# Substitutions in a minibinder against an Oscillibacter AAA family ATPase

A loop phenylalanine stood out among the many arginines of this site on an AAA family ATPase from uncultured Oscillibacter sp. All structures and binding outcomes described here were computed, and none was measured.

Target: MIIWLNGAFGAGKTQTAYALQRRLPGSYVCAPEKAGYFLRANLPSGLRPSDFQDLPLWRALTADMLRFLAERHPGHIIVPMTLVNRAYYDEITGALSREHDVRHLILWASRETLRKRLASRLERRRSRWTAASGPLRRTSRSKSSPLTSWPSAKPPNGLRK

Starting binder: MTEFEKIMERIRKAKTKDELVDIIVDNQSVLRQHYQDDDENDIYLDYILAYLEAVNPELYKEL

Predicted complex (target, then binder):
């Protein structure tokens, strides 16, 4: 089964993905962001949009990677990836969902919550630069119900955020 | 100018912490991709702080 863990940046998707992997023996975390970074490092600047999600090449590569894993890996595939464009998600998962169980989970946090977390992280990091080497404190993960609908750049409707 | 360069120019001109936070929150995808940062580590913020200290020291001092 493929588990796509969606949600805004800073909502704790990567931390949640590894927590799920610990609870689901034999599961594997696949991070399509790393494919995006690979493409940015290996394309001329004129061919790199600001968001690698806009690259058909990234969408195709992601789909092929997930198909390869789903066909050969006996455990669940956990995919922590922010993807708010529904057409891009459907393009990546369309062929996969014909032959594999694909589940979409949304880790929710409000824009105000994300702003407060970011403001706090900036303050702590700036203070660290002025203080003798203190360890960087990890922020607590955000948790929310998986009953949310499609994520968006603004508060969603039926799941209201 | 690239979308990244436009964002960094807005950061250079920001006058308040709230303005800075809004710019970053609204542009995390572009900023994280430029600095190749994942959702867990927020290393891209260290690069932004270094930039801010260099080009907007008044705001940097108020953070």
């Amino acid at each position: 089964m493929i588990i796509w863990l969606n949600g805004a940046f800073g909502a704790g998707k990567t931390q949640t993905a590894y927590a799920l992997q610990r609870r689901l023996p034999g599961s594997y975390v696949c991070a399509p962001e790393k494919a995006g970074y690979f493409l940015r490092a290996n394309l001329p600047s004129g061919l790199r949009p600001s968001d690698f999600q806009d690259l058909p090449l990234w969408r195709a590569l992601t789909a092929d990677m997930l198909r390869f894993l789903a066909e050969r890996h006996p455990g669940h595939i956990i995919v922590p990836m922010t993807l708010v464009n529904r057409a891009y998600y459907d393009e990546i998962t369309g062929a996969l969902s014909r032959e594999h169980d694909v589940r979409h989970l949304i880790l929710w946090a409000s824009r105000e919550t994300l702003r407060k977390r970011l403001a706090s992280r900036l303050e702590r990091r700036r203070s660290r630069w002025t203080a003798a080497s203190g360890p960087l404190r990890r922020t607590s993960r955000s948790k929310s119900s998986p009953l949310t609908s499609w994520p968006s750049a603004k508060p969603p409707n039926g799941l209201r955020k | 100018m690239t979308e990244f360069e436009k964002i960094m120019e807005r950061i250079r001109k920001a006058k308040t912490k709230d303005e800075l936070v809004d710019i970053i929150v609204d542009n995390q995808s572009v900023l994280r991709q430029h600095y190749q940062d994942d959702d867990e580590n927020d290393i891209y913020l260290d690069y932004i702080l270094a930039y801010l200290e260099a080009v907007n020291p008044e705001l940097y001092k108020e953070l």

The 63-residue binder laid helix 2 across target Phe9, Arg115 and Leu118, and helix 3 against target Leu122, Arg125 and Arg126. Each mutant was built on and compared with the baseline, the best design up to that point.

## K17L

K17L lowered predicted affinity sharply. In binder helix 2, Lys17 had rested against target Ala119 and formed a salt bridge with Glu123. Leucine cannot make that pairing, which may explain the result, although the mutant could not be placed reliably on the target.

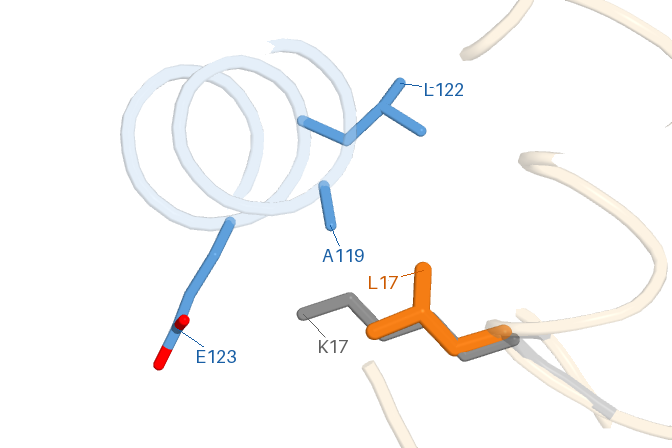
K17L, overlaid on the earlier pose near target Ala119, Leu122 and Glu123, with the old side chain gray, the new one orange and target residues blue. Only one of the repeated predictions is pictured each time, with dashes for its possible hydrogen bonds; the description keeps to bonds found in a majority of the models.

## D37S

D37S came out ahead in the prediction and became the baseline. This binder loop residue kept its backbone hydrogen bond to target Tyr37. The pose shifted, and binder Asp38 and Asp39 gained contacts with target Lys34 and Glu33, respectively. A small, neutral side chain may have let the acidic loop settle differently.

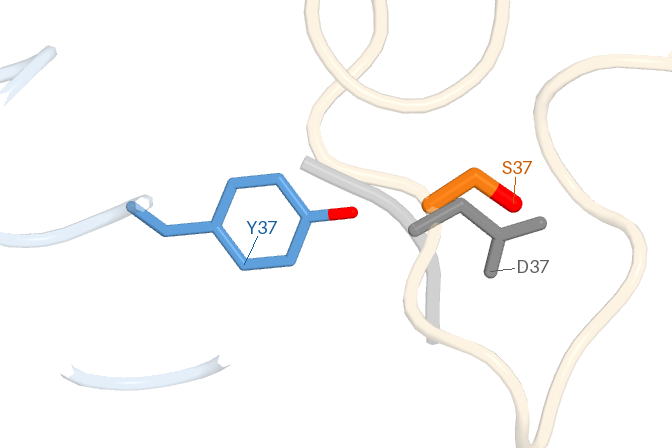
D37S beside target Tyr37.

## S37T

With S37T, predicted affinity was far lower. Binder Ser37 had bonded to target Tyr37 through its backbone, whereas the mutant yielded no dependable pose. Threonine branches close to the backbone, unlike serine or aspartate, and may have disfavored the loop's shape.

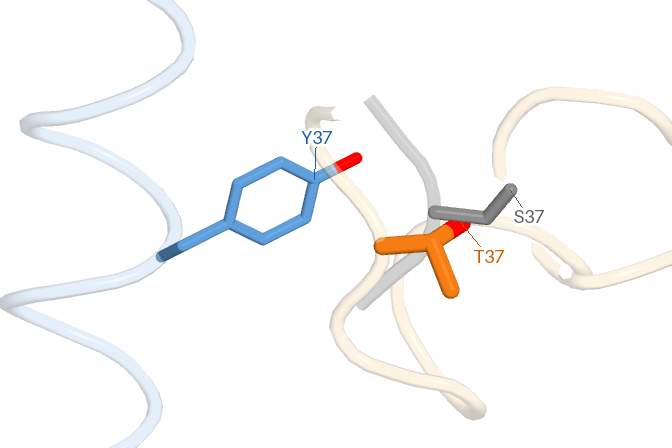
S37T, overlaid on the earlier pose beside target Tyr37.

## V25L/N41S/D42N

V25L/N41S/D42N was predicted to be advantageous and was carried forward. In binder helix 2, Val25 had touched target Arg115 and Leu118, and the longer leucine also reached Arg111 and Leu114. In the binder loop, Ser41 gained a backbone hydrogen bond to target Arg125, while Asn42 gave up the aspartate's bond to that residue and its salt bridge with Arg121. Fuller nonpolar packing could have helped, but the pose shifted and no substitution was tested alone.

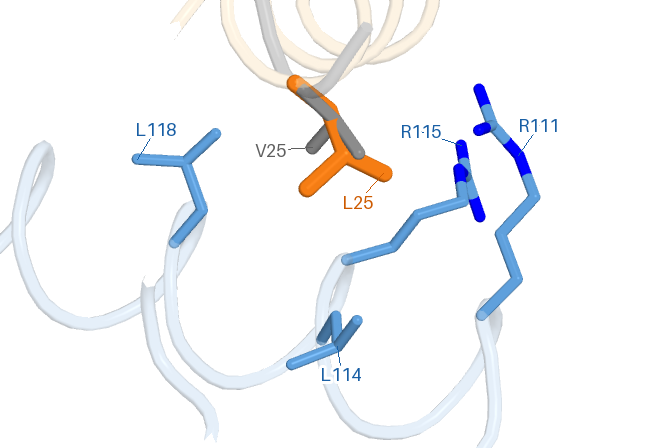
V25L among target Arg111, Leu114, Arg115 and Leu118.

## D22E/Y47M/E53R

D22E/Y47M/E53R left predicted affinity about the same. In binder helix 2, Glu22 kept the aspartate's salt bridge to target Arg111 but lost the one to Arg115. Binder positions 47 and 53, in helix 3, had little or no contact before or after. The baseline was retained.

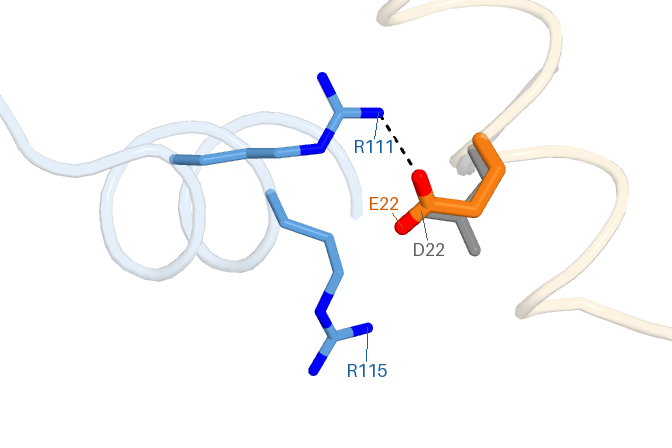
D22E near target Arg111 and Arg115.

## L63Y

L63Y was predicted to be tolerated, without displacing the baseline. The binder's terminal leucine had touched target Arg126, and tyrosine extended to Leu122 and Glu123. However, the pose shifted and binder Lys17 and Asp39 lost contacts, possibly offsetting the larger footprint.

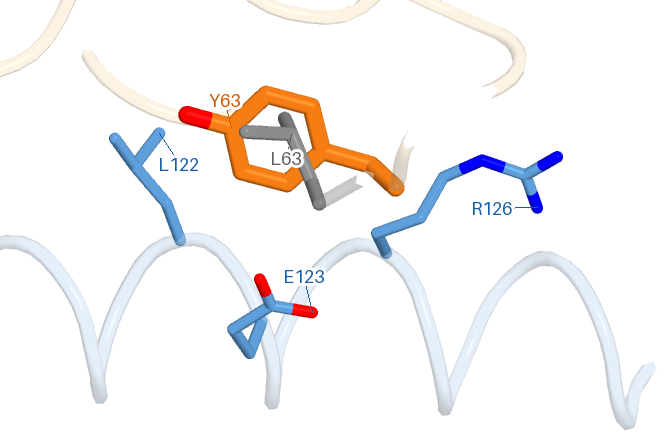
L63Y near target Leu122, Glu123 and Arg126.

## Q33T

Predicted affinity was higher with Q33T, which joined the baseline. At the end of binder helix 2, threonine kept the glutamine's packing against target Arg40, Asp51 and Phe52 and its hydrogen bond to the Phe52 backbone. It gained target Ser50 while losing Tyr37 and the hydrogen bond to Asp51. Binder Asp39 also recovered a salt bridge with target Lys13. The shorter, less flexible side chain may have fitted more snugly.

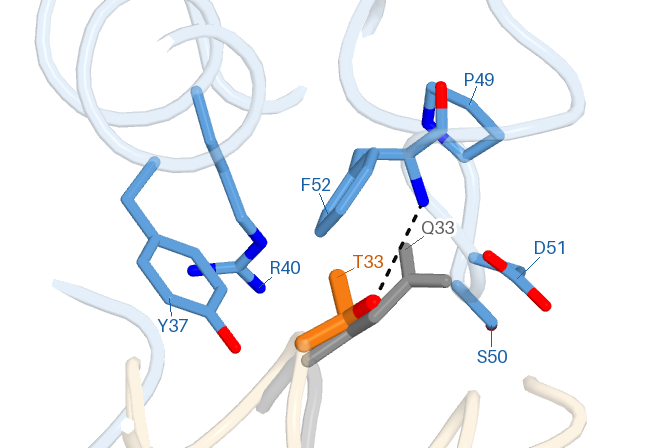
Q33T among target Tyr37, Arg40, Pro49, Ser50, Asp51 and Phe52.

## Q28M

Q28M came out behind in the prediction and was dropped. In binder helix 2, Gln28 had lain against target Phe9, and methionine kept that contact while adding Leu118. The contacts did not explain the decline, though a neutral polar group may suit this position better.

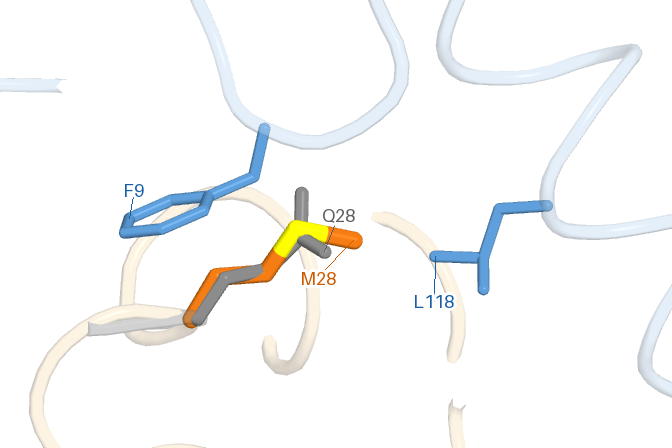
Q28M near target Phe9 and Leu118.

## Y47N

Y47N made little difference to predicted affinity and was not kept. In the current baseline, Tyr47 of binder helix 3 touched target Pro146, which the smaller asparagine no longer did consistently. That ring contact therefore appeared dispensable.

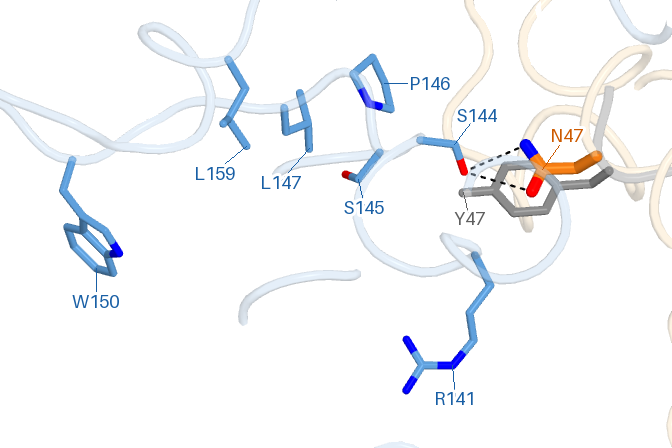
Y47N near target Arg141, Ser144, Ser145, Pro146, Leu147, Trp150 and Leu159.

## K61E

K61E finished level with the baseline in the prediction and was set aside. In binder helix 4, the lysine's backbone hydrogen bond to target Arg126 gave way to a glutamate salt bridge. Exposed ion pairs compete with water, which may explain why matching the charge brought no gain.

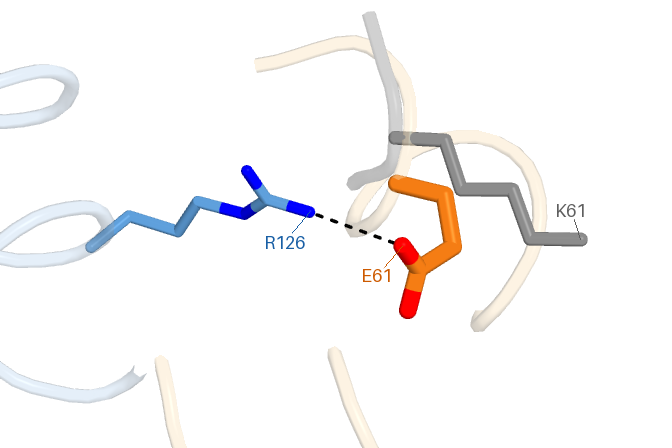
K61E beside target Arg126.

## E5M/D46K/Y60I

E5M/D46K/Y60I was predicted to be tolerated, leaving the baseline in place. Position 5 in binder helix 1 contributed almost no contact either way. In helix 3, Lys46 lost the aspartate's salt bridge to target Arg125. In helix 4, Ile60 lost the tyrosine's packing against target Arg126 but kept its backbone bond. Neither lost contact seemed essential in this combination.

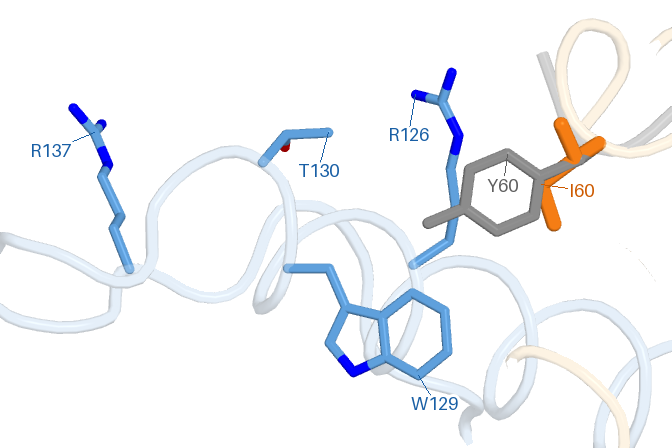
Y60I near target Arg126, Trp129, Thr130 and Arg137.

## E9K/D18Q/R32L

E9K/D18Q/R32L had lower predicted affinity and was discarded. Position 9 in binder helix 1 stayed clear of the target. In helix 2, Gln18 only grazed target Arg115, where aspartate had made a salt bridge, and Leu32 touched target Phe9 as arginine had. Binder Ser41 and Leu45 also lost contact with target Arg125. The missing salt bridge was a plausible cause, but was not isolated.

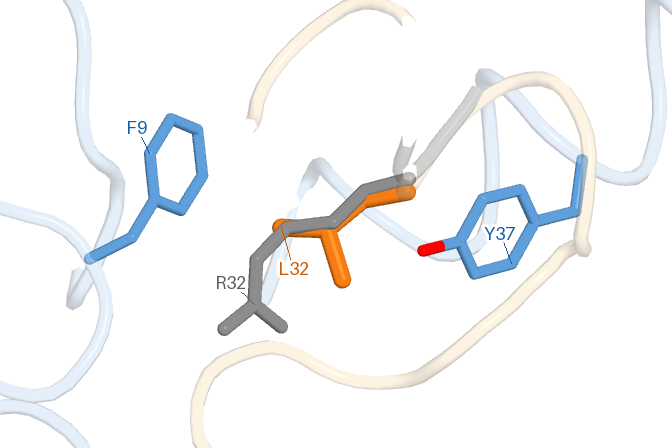
R32L near target Phe9 and Tyr37.

## L63Y

On the baseline now containing Thr33, L63Y again left predicted affinity essentially unchanged and was not adopted. The terminal tyrosine added target Glu123 to the leucine's contact with Arg126. As before, the pose shifted and binder Lys17 left target Ala119, suggesting an exchange of contacts with no net benefit.

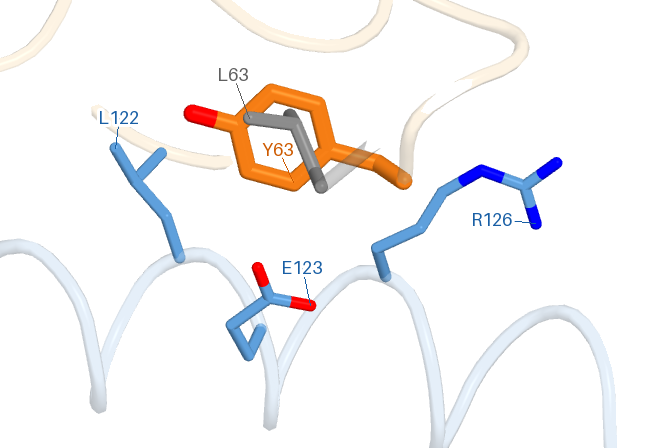
L63Y near target Leu122, Glu123 and Arg126.

## Y60W

Y60W came out neither ahead nor behind in the prediction, so tyrosine stayed. In binder helix 4, tryptophan preserved the packing and backbone bond with target Arg126 and also reached Trp129. Since isoleucine had been tolerated in a combined mutant, side-chain size seemed to matter little here.

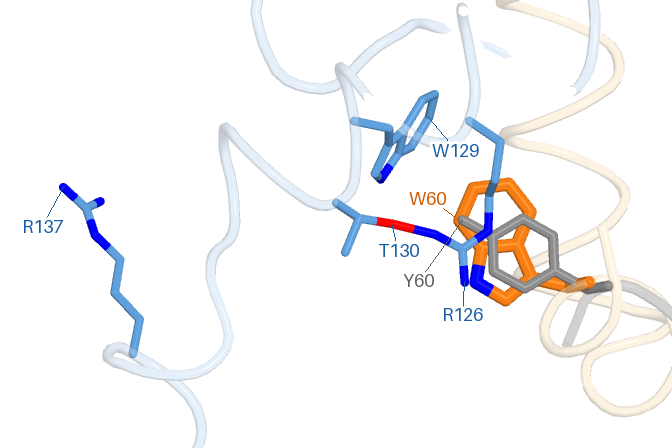
Y60W near target Arg126, Trp129, Thr130 and Arg137.

## A54V

Predicted affinity held steady with A54V, and the baseline stood. Neither side chain at this position in binder helix 3 engaged the target consistently, so the added bulk presumably had nothing to act on.

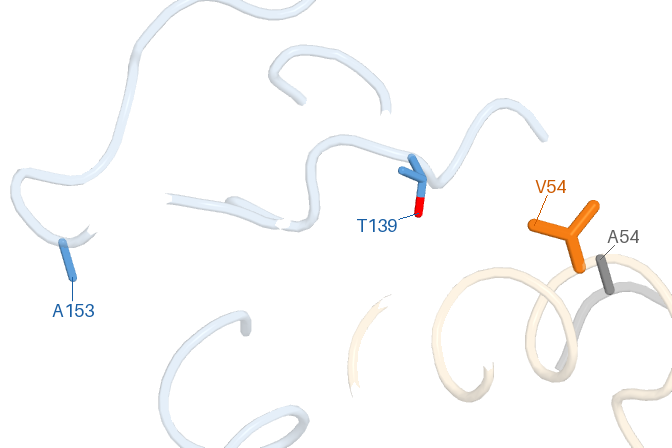
A54V with target Thr139 and Ala153.

## S29E

S29E was predicted to be damaging and was rejected. In binder helix 2, Ser29 had touched target Phe9 and hydrogen-bonded to Asp51. Glutamate kept the ring contact but replaced the bond with a close approach of negative charges. Repulsion probably drove the shift in pose, in which binder Val30 and Thr33 lost target Ser50.

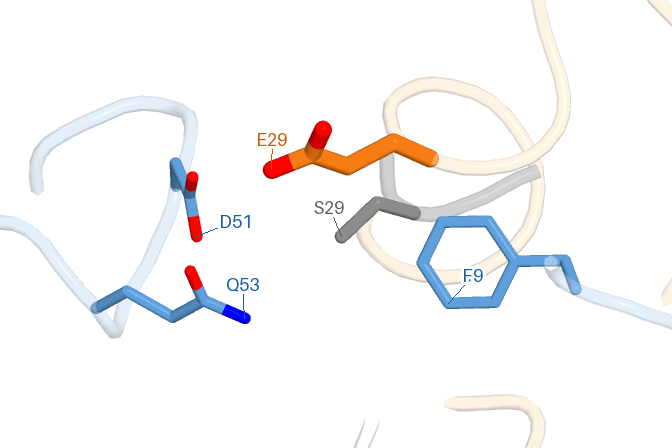
S29E near target Phe9, Asp51 and Gln53.

## E3I/Q28K/Y47K

E3I/Q28K/Y47K fell far behind in the prediction and was not retained. Position 3 in binder helix 1 only brushed target Ser50 either way, and Lys47 lost the tyrosine's contact with target Pro146. Binder Lys28 stayed against target Phe9 and bonded to its backbone, but brought positive charge close to Arg121. Because methionine at 28 had also been unfavorable and asparagine at 47 tolerated, Q28K was the likeliest cause, although it was not tested alone.

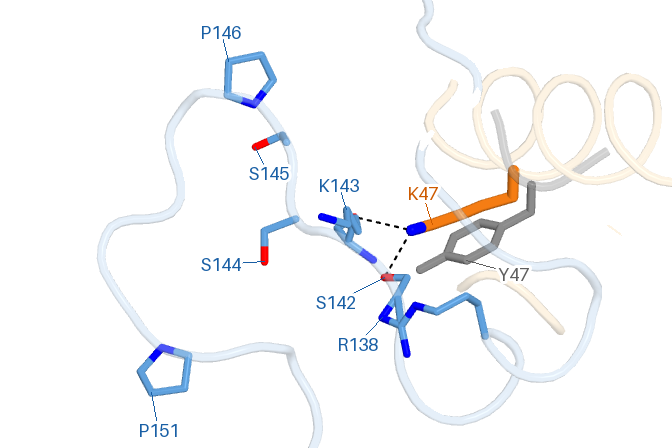
Y47K near target Arg138, Ser142, Lys143, Ser144, Ser145, Pro146 and Pro151.

## M8F

Predicted affinity was lower for M8F, which was not kept. In binder helix 1, Met8 had made no lasting target contact, whereas phenylalanine reached target Pro151. Meanwhile, binder Leu25, Leu45 and Asp46 lost packing against target Arg111, Leu122 and Arg125, respectively. The bulky ring may have gained a peripheral contact at the expense of central ones.

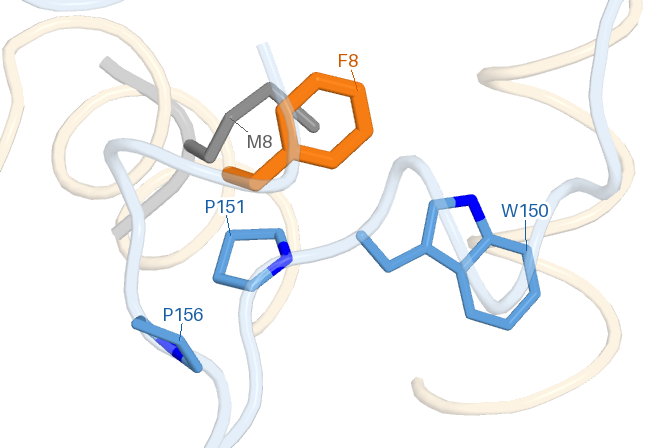
M8F near target Trp150, Pro151 and Pro156.

## The final design and the target's preferences

The best design carried V25L/Q33T/D37S/N41S/D42N. It came out far ahead of the starting binder in the prediction, with a confidently modelled interface.

Final binder: MTEFEKIMERIRKAKTKDELVDIILDNQSVLRTHYQSDDESNIYLDYILAYLEAVNPELYKEL

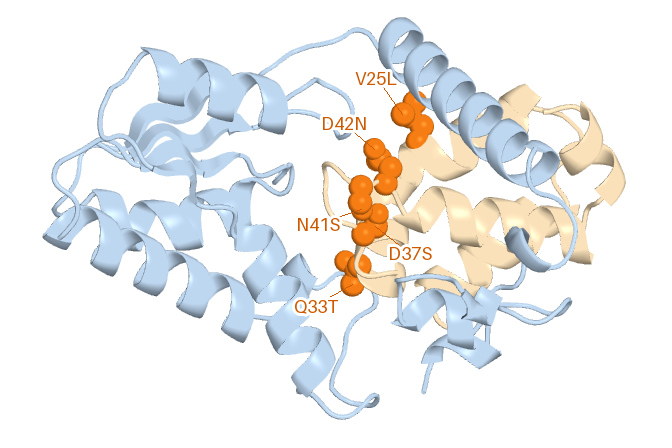
The final complex, with the target pale blue, the binder pale orange and side chains differing from the start shown as orange spheres.

The predictions favored a nonpolar center bordered by complementary charges. Binder Val21, Ile24, Leu25, Leu45 and Leu49 covered the target surface around Leu114, Leu118 and Leu122. Binder Asp18, Asp22 and Asp26 paired with target Arg111 and Arg115, although their individual contributions were not established. Lysine was strongly preferred to leucine at binder position 17.

Near target Phe9 and the Ser50–Phe52 segment, the predictions favored neutral polar binder residues: glutamine at 28, serine at 29 and threonine at 33, followed by serine at loop position 37. Binder positions 47, 54, 60, 61 and 63 accepted some variation without gain. The predictions argued against negative charge beside target Asp51, threonine at binder position 37, methionine at 28, phenylalanine at 8 and, less certainly, positive charge beside target Arg121.